# Mutating a minibinder against an enoyl-CoA hydratase/isomerase family protein

The target is an enoyl-CoA hydratase/isomerase family protein from Alphaproteobacteria.

Target sequence: MNATNPQMHQELERAFPEIGRDPDCNVVILTGEGRCFSAGGDIVDMRDRLDDHVRWLEAMREARAILYNVVDLPQPLICKVNGAATGLGSTLALFSDIIVAKDTAKIADTHVNVGLVAGDGGAVIWPAIIGHARAKLYLLTGKPITGKEAAEIGLITEAVPAEALDARVQEIAETIAALPAVAVKLTKKSINMDLRQKLDTMIEAHLGYETMSHLSLDHREAINAFADKRTPVFTGK

Starting binder: MDLEINFKNPEEAKKMLKKLTLIYEKEYKNPNPTEEELIKMLKSGKFKGIVRAIMLLLLYRIKKGKDPPVSFKFKKGILTITV

Folding the sequences together gives this model.
């Protein structure tokens, strides 16, 4: 079955610490293949997890690990958002250092639309970047935002036309790679001390809240309704 | 070191693994290392950083029987990861 998102999480969890220790690596670019940067969760996998608490807890551990790996990565991380970004992948993009998206890319945190708390980093990062008022609109509705709109409100670094995306990201990466690596890496670390403190303070509780929502009847209804291609009926339990 | 690897083709991944082991071991005899041989190479401490990250991904692929959905390009200090 097509389970690329869970495999991507495990691969990045394994790879990022090793990349961080490479003295020859000055900057990292993360991007997607084709028309999509990061698809949402796999419905088959989400349905399988409804009754498998061990699999759920492992997914939570993996989500936590990759957030810290991104924040703690010594090298600047540039996210090239080449297409749609949903689920944990959109959260990872927002935790990166420099985010360049094509104008029309759609970015969303859709946790609430499937009955889950945005607890795997979303409720930490969205308010940290755009303030509580705007974050509540997007996180409480699951409303998508385009790359253009995201840049206008400061959610991401910049948005460019599709044909300019590769060149712009490469230009930024080359600028960073030509600079003194110690100064660059420790400047990132200095900036991220505030973000790391927020993550340390909030993430365990947020993952706990998401786990509470995973146990809700409404989460089960959301997943089953999606799989059955029907309108869900939520009860607030 | 400049590297480009795409895990879409298992034979290219095995060729890259052989190249990486030859750089570090000089006379690695087996072009198709087993999981046990990869674990031994990882424990040796000779592979670090991006090279070690690639070896961990190759070991993961062998255990799962499929290519990981990522590729790496590393040139002039810039690492690009495509997922």
């Amino acid at each position: 079955m097509n389970a690329t998102n869970p495999q991507m999480h495990q691969e990045l969890e394994r790879a990022f610490p090793e990349i961080g220790r490479d003295p020859d690596c000055n900057v990292v670019i993360l991007t997607g293949e084709g028309r999509c940067f990061s698809a949402g969760g796999d419905i088959v996998d989400m349905r399988d997890r409804l009754d498998d608490h061990v699999r759920w807890l492992e997914a939570m551990r993996e989500a936590r690990a990759i957030l810290y790996n991104v924040v703690d990565l010594p090298q600047p991380l540039i996210c090239k958002v080449n297409g749609a970004a949903t689920g944990l992948g959109s959260t990872l993009a927002l935790f990166s250092d420099i985010i360049v998206a094509k104008d029309t890319a759609k970015i969303a945190d859709t946790h609430v639309n499937v009955g889950l708390v945005a607890g795997d980093g979303g409720a930490v990062i969205w308010p940290a970047i755009i303030g509580h008022a705007r974050a509540k609109l997007y996180l409480l509705t699951g409303k998508p935002i385009t790359g253009k709109e995201a840049a206008e409100i400061g959610l991401i670094t910049e948005a460019v036309p599709a044909e300019a995306l590769d060149a712009r990201v490469q230009e930024i990466a080359e600028t960073i790679a030509a600079l003194p690596a110690v100064a660059v890496k420790l400047t990132k670390k200095s900036i991220n001390m505030d973000l790391r403190q927020k993550l340390d303070t909030m993430i365990e509780a947020h993952l706990g809240y998401e786990t509470m929502s995973h146990l809700s009847l409404d989460h089960r209804e959301a997943i089953n309704a999606f799989a059955d291609k029907r309108t869900p009926v939520f009860t607030g339990k | 070191m400049d590297l480009e690897i795409n895990f879409k083709n298992p034979e290219e991944a095995k060729k890259m693994l052989k190249k990486l082991t030859l750089i570090y071991e000089k006379e690695y005899k087996n072009p198709n290392p087993t999981e046990e041989e990869l674990i031994k190479m990882l424990k040796s401490g000779k592979f670090k950083g991006i090279v070690r990250a690639i070896m961990l991904l190759l070991l993961y692929r062998i255990k799962k029987g499929k290519d990981p959905p990522v590729s790496f390009k590393f040139k002039k200090g810039i690492l690009t990861i495509t997922v």

All structures and binding outcomes here come from computation, not measurement.

## Lys66Thr, Val70His and Ile78Ser

Against the starting binder, our first reference, Lys66Thr, Val70His and Ile78Ser give a large predicted loss. No reliable binding pose emerges. Lys66 and Val70 only graze the target, whereas Ile78, on the binder's third strand, rests against target Val27, Ile29, Ala173, Glu174 and Ala177. Small, polar serine is the likeliest culprit, though the mutations are not separated.

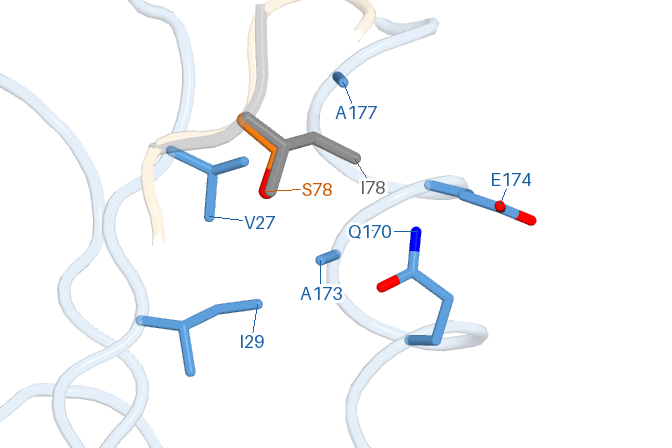
Ile78Ser near target Val27, Ile29 and Ala177, with the old side chain gray, the new one orange and target residues blue. Here and below, any dashes link polar atoms that lie close in one sampled model; a bond that most other predictions lack is treated as absent in the text.

## Ile50Pro, Leu56Tyr and Leu79Glu

Combining Ile50Pro, Leu56Tyr and Leu79Glu is expected to reduce affinity sharply, and the complex cannot be modelled with confidence. In the binder's third helix, Ile50 makes a backbone hydrogen bond to target Asp22, which proline could disrupt, and Leu56 touches target Glu18. Glutamate at strand position 79 would bring charge to the target's nonpolar Ile19 and Val28. Any of these could contribute.

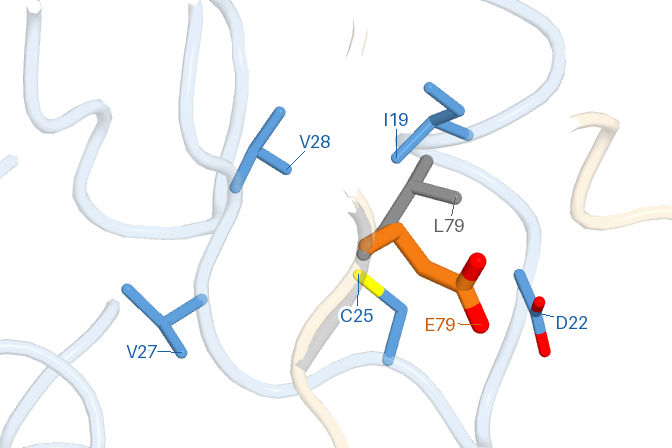
Leu79Glu with target Ile19, Cys25 and Val28.

## Leu56Ser

Leu56Ser leaves predicted affinity about the same. Serine gives up the contact with target Glu18, but binder Ala53 picks it up, and binder Arg61 forms a salt bridge with target Glu11. The leucine looks dispensable.

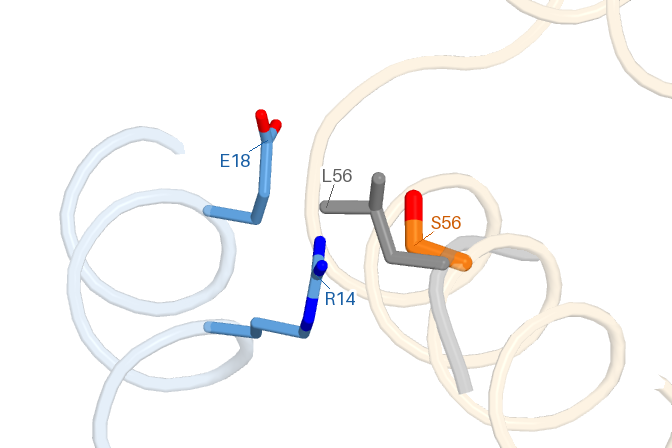
Leu56Ser with target Arg14 and Glu18.

## Asp67Glu, Ile78Leu and Leu79Ala

A large predicted loss follows Asp67Glu, Ile78Leu and Leu79Ala, with no dependable pose. Binder Asp67 is a peripheral loop residue. The other mutations reshape and shrink adjacent side chains where the binder's strand pairs with the target's, so poorer packing there is a plausible cause.

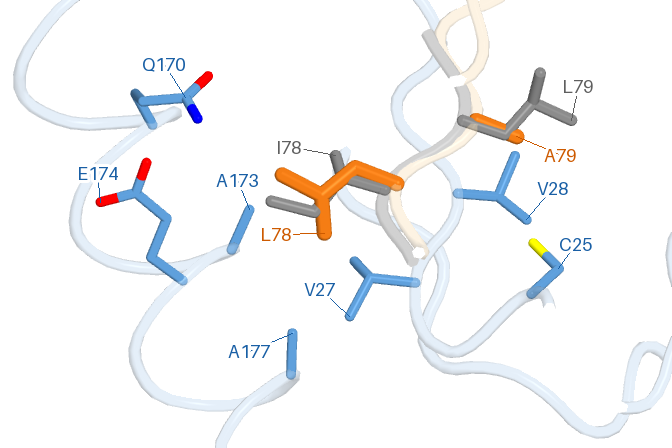
Ile78Leu and Leu79Ala with target Val27, Val28 and Ala177.

## Val83Asn

Val83Asn makes no appreciable difference to predicted binding. The binder's last residue still touches target Met8 and keeps its backbone hydrogen bonds with target Thr31 and Glu33. The backbone probably matters more here than the side chain.

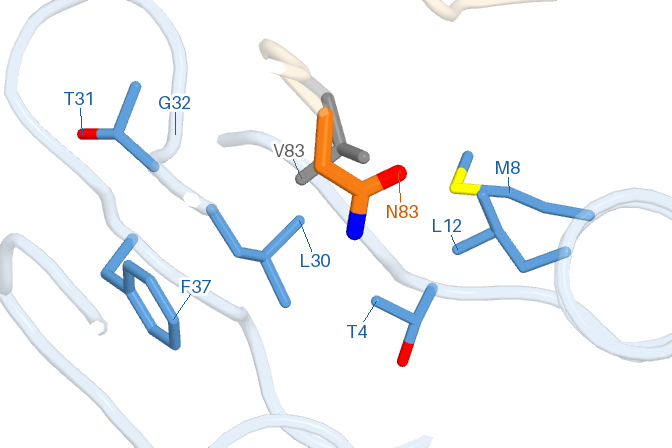
Val83Asn with target Met8 and Thr31.

## Val70Ile

With Val70Ile, expected affinity holds steady. Valine, on the binder's second strand, only brushes target Glu11, while the longer isoleucine lies against both Glu11 and Leu12. Extra contact does not guarantee a gain.

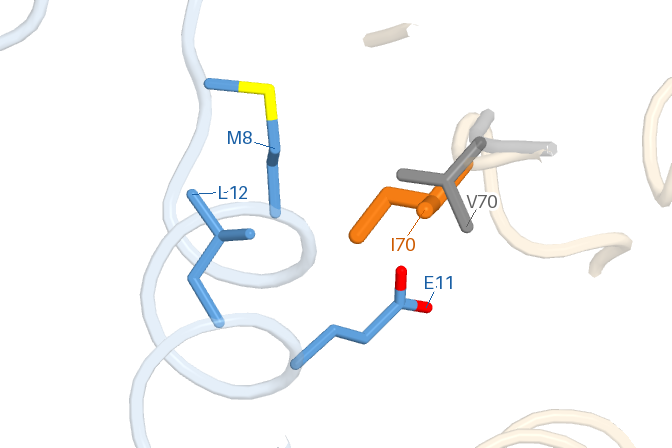
Val70Ile with target Met8, Glu11 and Leu12.

## Leu57Glu

Leu57Glu is predicted to be roughly neutral. This binder helix position still touches target Glu11 and adds a salt bridge with target Arg14. The attraction may be offset by placing a negative charge beside the equally negative Glu11.

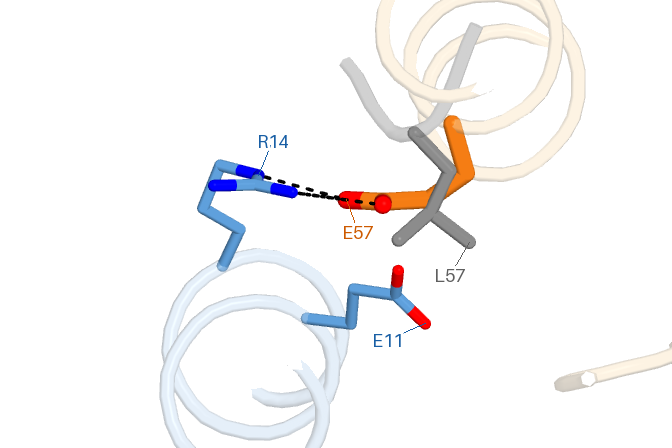
Leu57Glu with target Glu11 and Arg14.

## Arg52Asp, Lys76Phe and Ile78Met

Together, Arg52Asp, Lys76Phe and Ile78Met are expected to reduce affinity greatly. No convincing pose remains. Aspartate replaces a salt bridge to target Glu18 with likely repulsion, and flexible methionine may fit less snugly than isoleucine against target Ile29. Binder Lys76 has only a glancing contact with target Ala177. The blame cannot be apportioned.

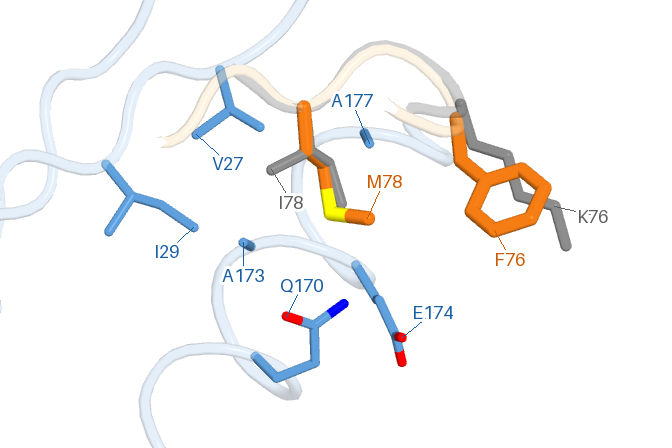
Ile78Met and Lys76Phe with target Val27, Ile29 and Ala177.

## Pro68Glu

Pro68Glu brings a predicted gain and becomes the reference. This binder loop residue trades contact with target Glu11 for a hydrogen bond to target Asn5. Meanwhile, binder Arg61 forms a salt bridge with Glu11, and binder Leu57 and Lys66 reach target Ala15 and Gln7, respectively. Removing the rigid proline may let the loop settle differently.

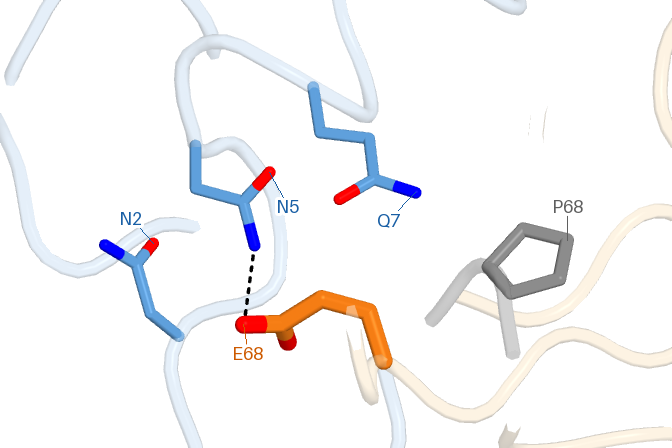
Pro68Glu near target Asn2, Asn5 and Gln7, with the old binder overlaid on the new pose.

## Leu79Ile

Leu79Ile yields a predicted loss against the new reference. Isoleucine keeps the backbone hydrogen bonds with target Val27 and Ile29, and adds target Cys25 and Val28 to the existing Ile19 contact. These contacts don't explain the result, though branching nearer the backbone may fit less comfortably.

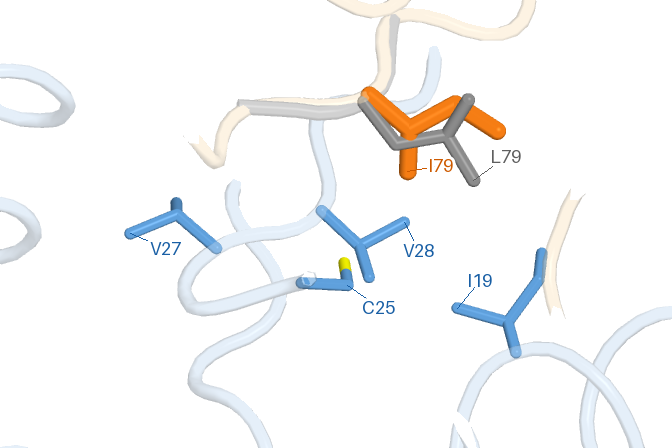
Leu79Ile with target Ile19, Cys25 and Val28.

## Ile78Thr

Ile78Thr is expected to reduce affinity. Threonine touches Val27 and Ile29 on the target's strand but no longer reaches Ala173, Glu174 and Ala177 on its neighboring helix. Isoleucine's value probably lies in spanning both surfaces with a nonpolar side chain.

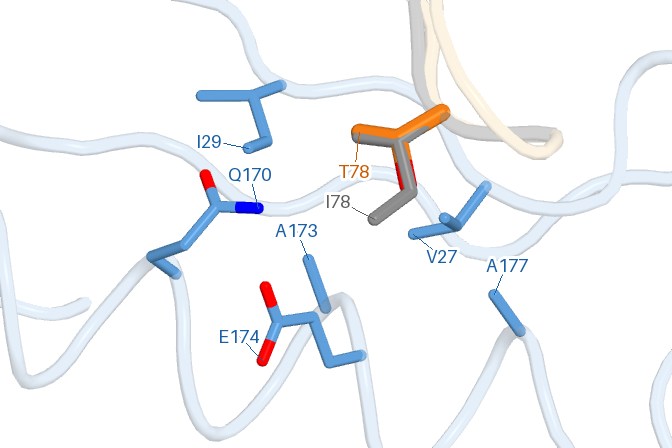
Ile78Thr with target Val27, Ile29, Ala173 and Ala177.

## Leu79Glu

On its own, Leu79Glu produces a large predicted loss. The model finds no trustworthy pose, as with the earlier triple mutant containing it. Burying a carboxylate beside target Ile19 is likely too costly, since the charge must shed water with little in return.

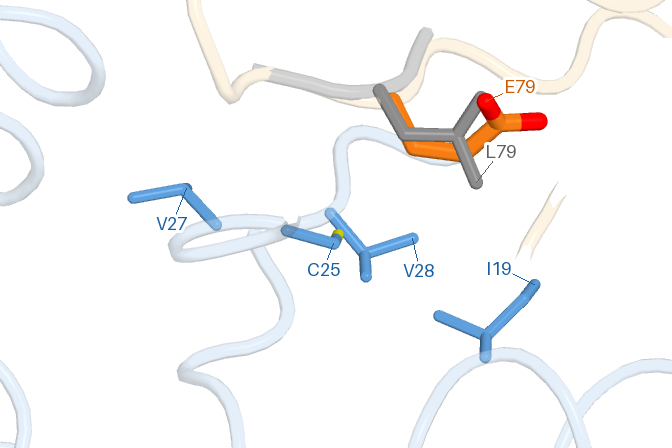
Leu79Glu with target Ile19, Val27 and Val28.

## Lys26Gly

Lys26Gly is expected to enhance affinity greatly, and it joins Pro68Glu in the reference. Neither lysine nor glycine at this binder loop position holds a lasting target contact, so the effect appears indirect. Binder Lys46 and Phe47 now lie against target Asp24, with Phe47 adding a backbone hydrogen bond, while contacts with target Arg14 and Ala15 are lost. Glycine's flexibility might permit this shift, but the contacts don't show how.

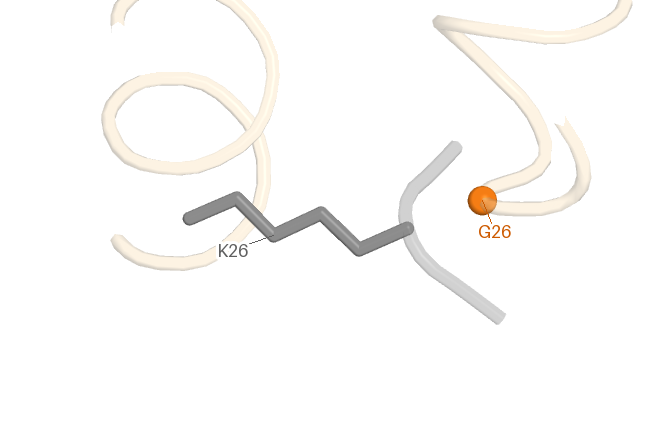
Lys26Gly, with no target residue near enough to draw.

## Lys46Arg, Phe47Met and Arg52Lys

The mutant with Lys46Arg, Phe47Met and Arg52Lys shows a predicted gain, and all three mutations enter the reference. In the loop before the binder's third helix, Arg46 adds a salt bridge to target Asp24, while Met47 preserves phenylalanine's packing and backbone hydrogen bond. Binder Lys52 still touches target Glu18 but loses the salt bridge. Arginine's pairing with Asp24 is an appealing explanation, though no mutation is isolated.

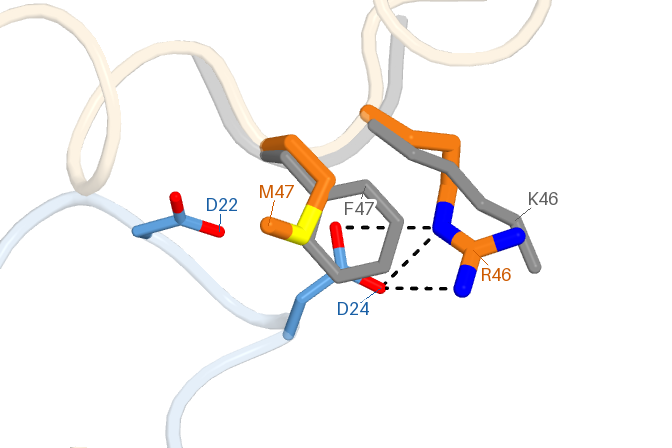
Phe47Met and Lys46Arg with target Asp22 and Asp24.

## Met47Ser

For Met47Ser, the result is a large predicted loss. Serine still hydrogen-bonds to target Asp24, but methionine's packing against it is gone. Since both phenylalanine and methionine provide that packing, bulk probably helps seat this loop.

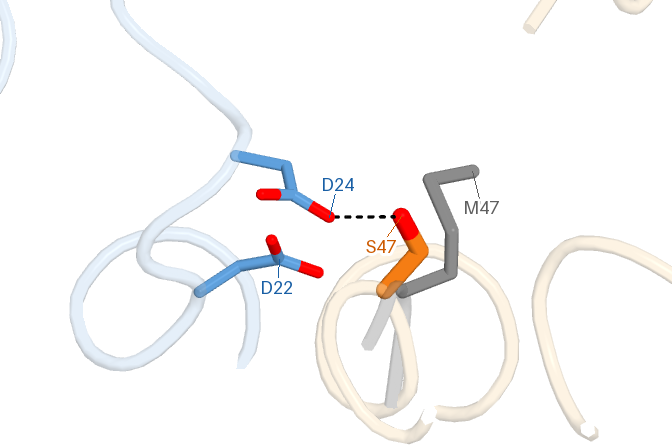
Met47Ser with target Asp22 and Asp24.

## Arg46Ala, Ile78Arg and Val83Ile

Arg46Ala, Ile78Arg and Val83Ile are jointly expected to reduce affinity steeply. Alanine forfeits the salt bridge to target Asp24, and binder Met47 loses its packing there too. Arg78 still reaches the target's helix but swaps target Ile29 for Val27, bringing charge to a largely nonpolar patch. Binder Ile83 gains contacts with target Leu12 and Leu30, but any benefit seems to be outweighed.

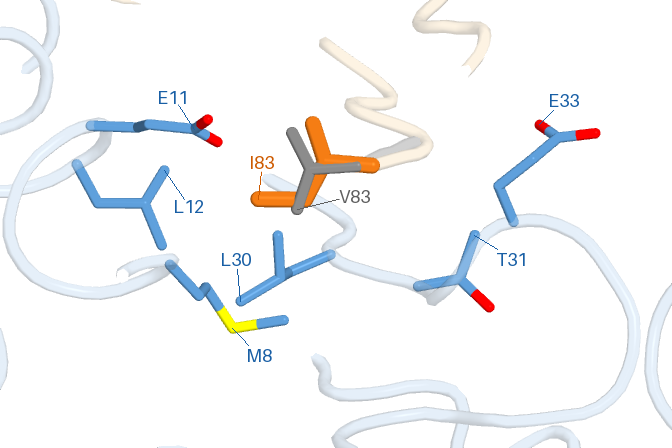
Val83Ile with target Met8, Leu12 and Leu30.

## Lys66Tyr

Lys66Tyr leads to a large predicted loss. In the reference, this loop lysine lies against target Pro6, hydrogen-bonds to its backbone and forms a salt bridge with target Glu11. Tyrosine instead contacts target Gln7 and Gln10, and cannot supply the charge. Binder Arg46 and Met47 also lose interactions with target Asp24, suggesting that the whole binder shifts.

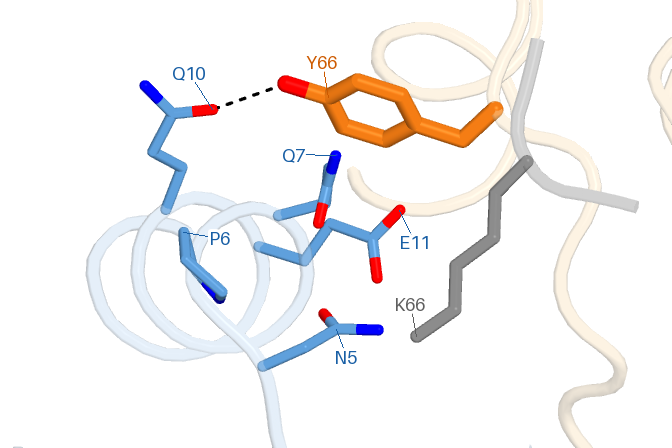
Lys66Tyr with target Pro6, Gln7, Gln10 and Glu11.

## The final design

The best design carries Lys26Gly, Lys46Arg, Phe47Met, Arg52Lys and Pro68Glu. It shows a large predicted gain over the start, with a confidently modelled interface.

Final sequence: MDLEINFKNPEEAKKMLKKLTLIYEGEYKNPNPTEEELIKMLKSGRMKGIVKAIMLLLLYRIKKGKDEPVSFKFKKGILTITV

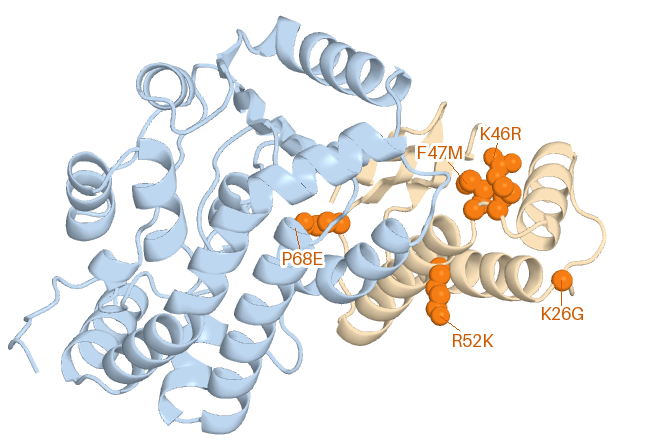
The final complex, with the target pale blue, the binder pale orange and mutated side chains as orange spheres.

## What this target wants

The predictions favor a binder strand whose backbone pairs with target Val27, Ile29 and Thr31. Along it, they prefer isoleucine at binder position 78, spanning target Ile29 and the helix around Ala177, and leucine at 79, against target Ile19. Threonine at 78 and isoleucine or glutamate at 79 are each expected to reduce affinity.

Two acidic target residues appear to anchor the rest. At Asp24, the predictions favor a bulky nonpolar binder residue at 47, with arginine at 46 as part of a beneficial combination. At Glu11, they favor the positive charge of binder Lys66, accompanied by Arg61. Serine at 47 and tyrosine at 66 are best avoided.

Glycine at binder position 26 and glutamate at 68 are also favored, probably in part through indirect effects. Binder positions 56, 57, 70 and 83 each tolerate a substitution in the starting design with no predicted gain, so added contacts alone are a poor guide.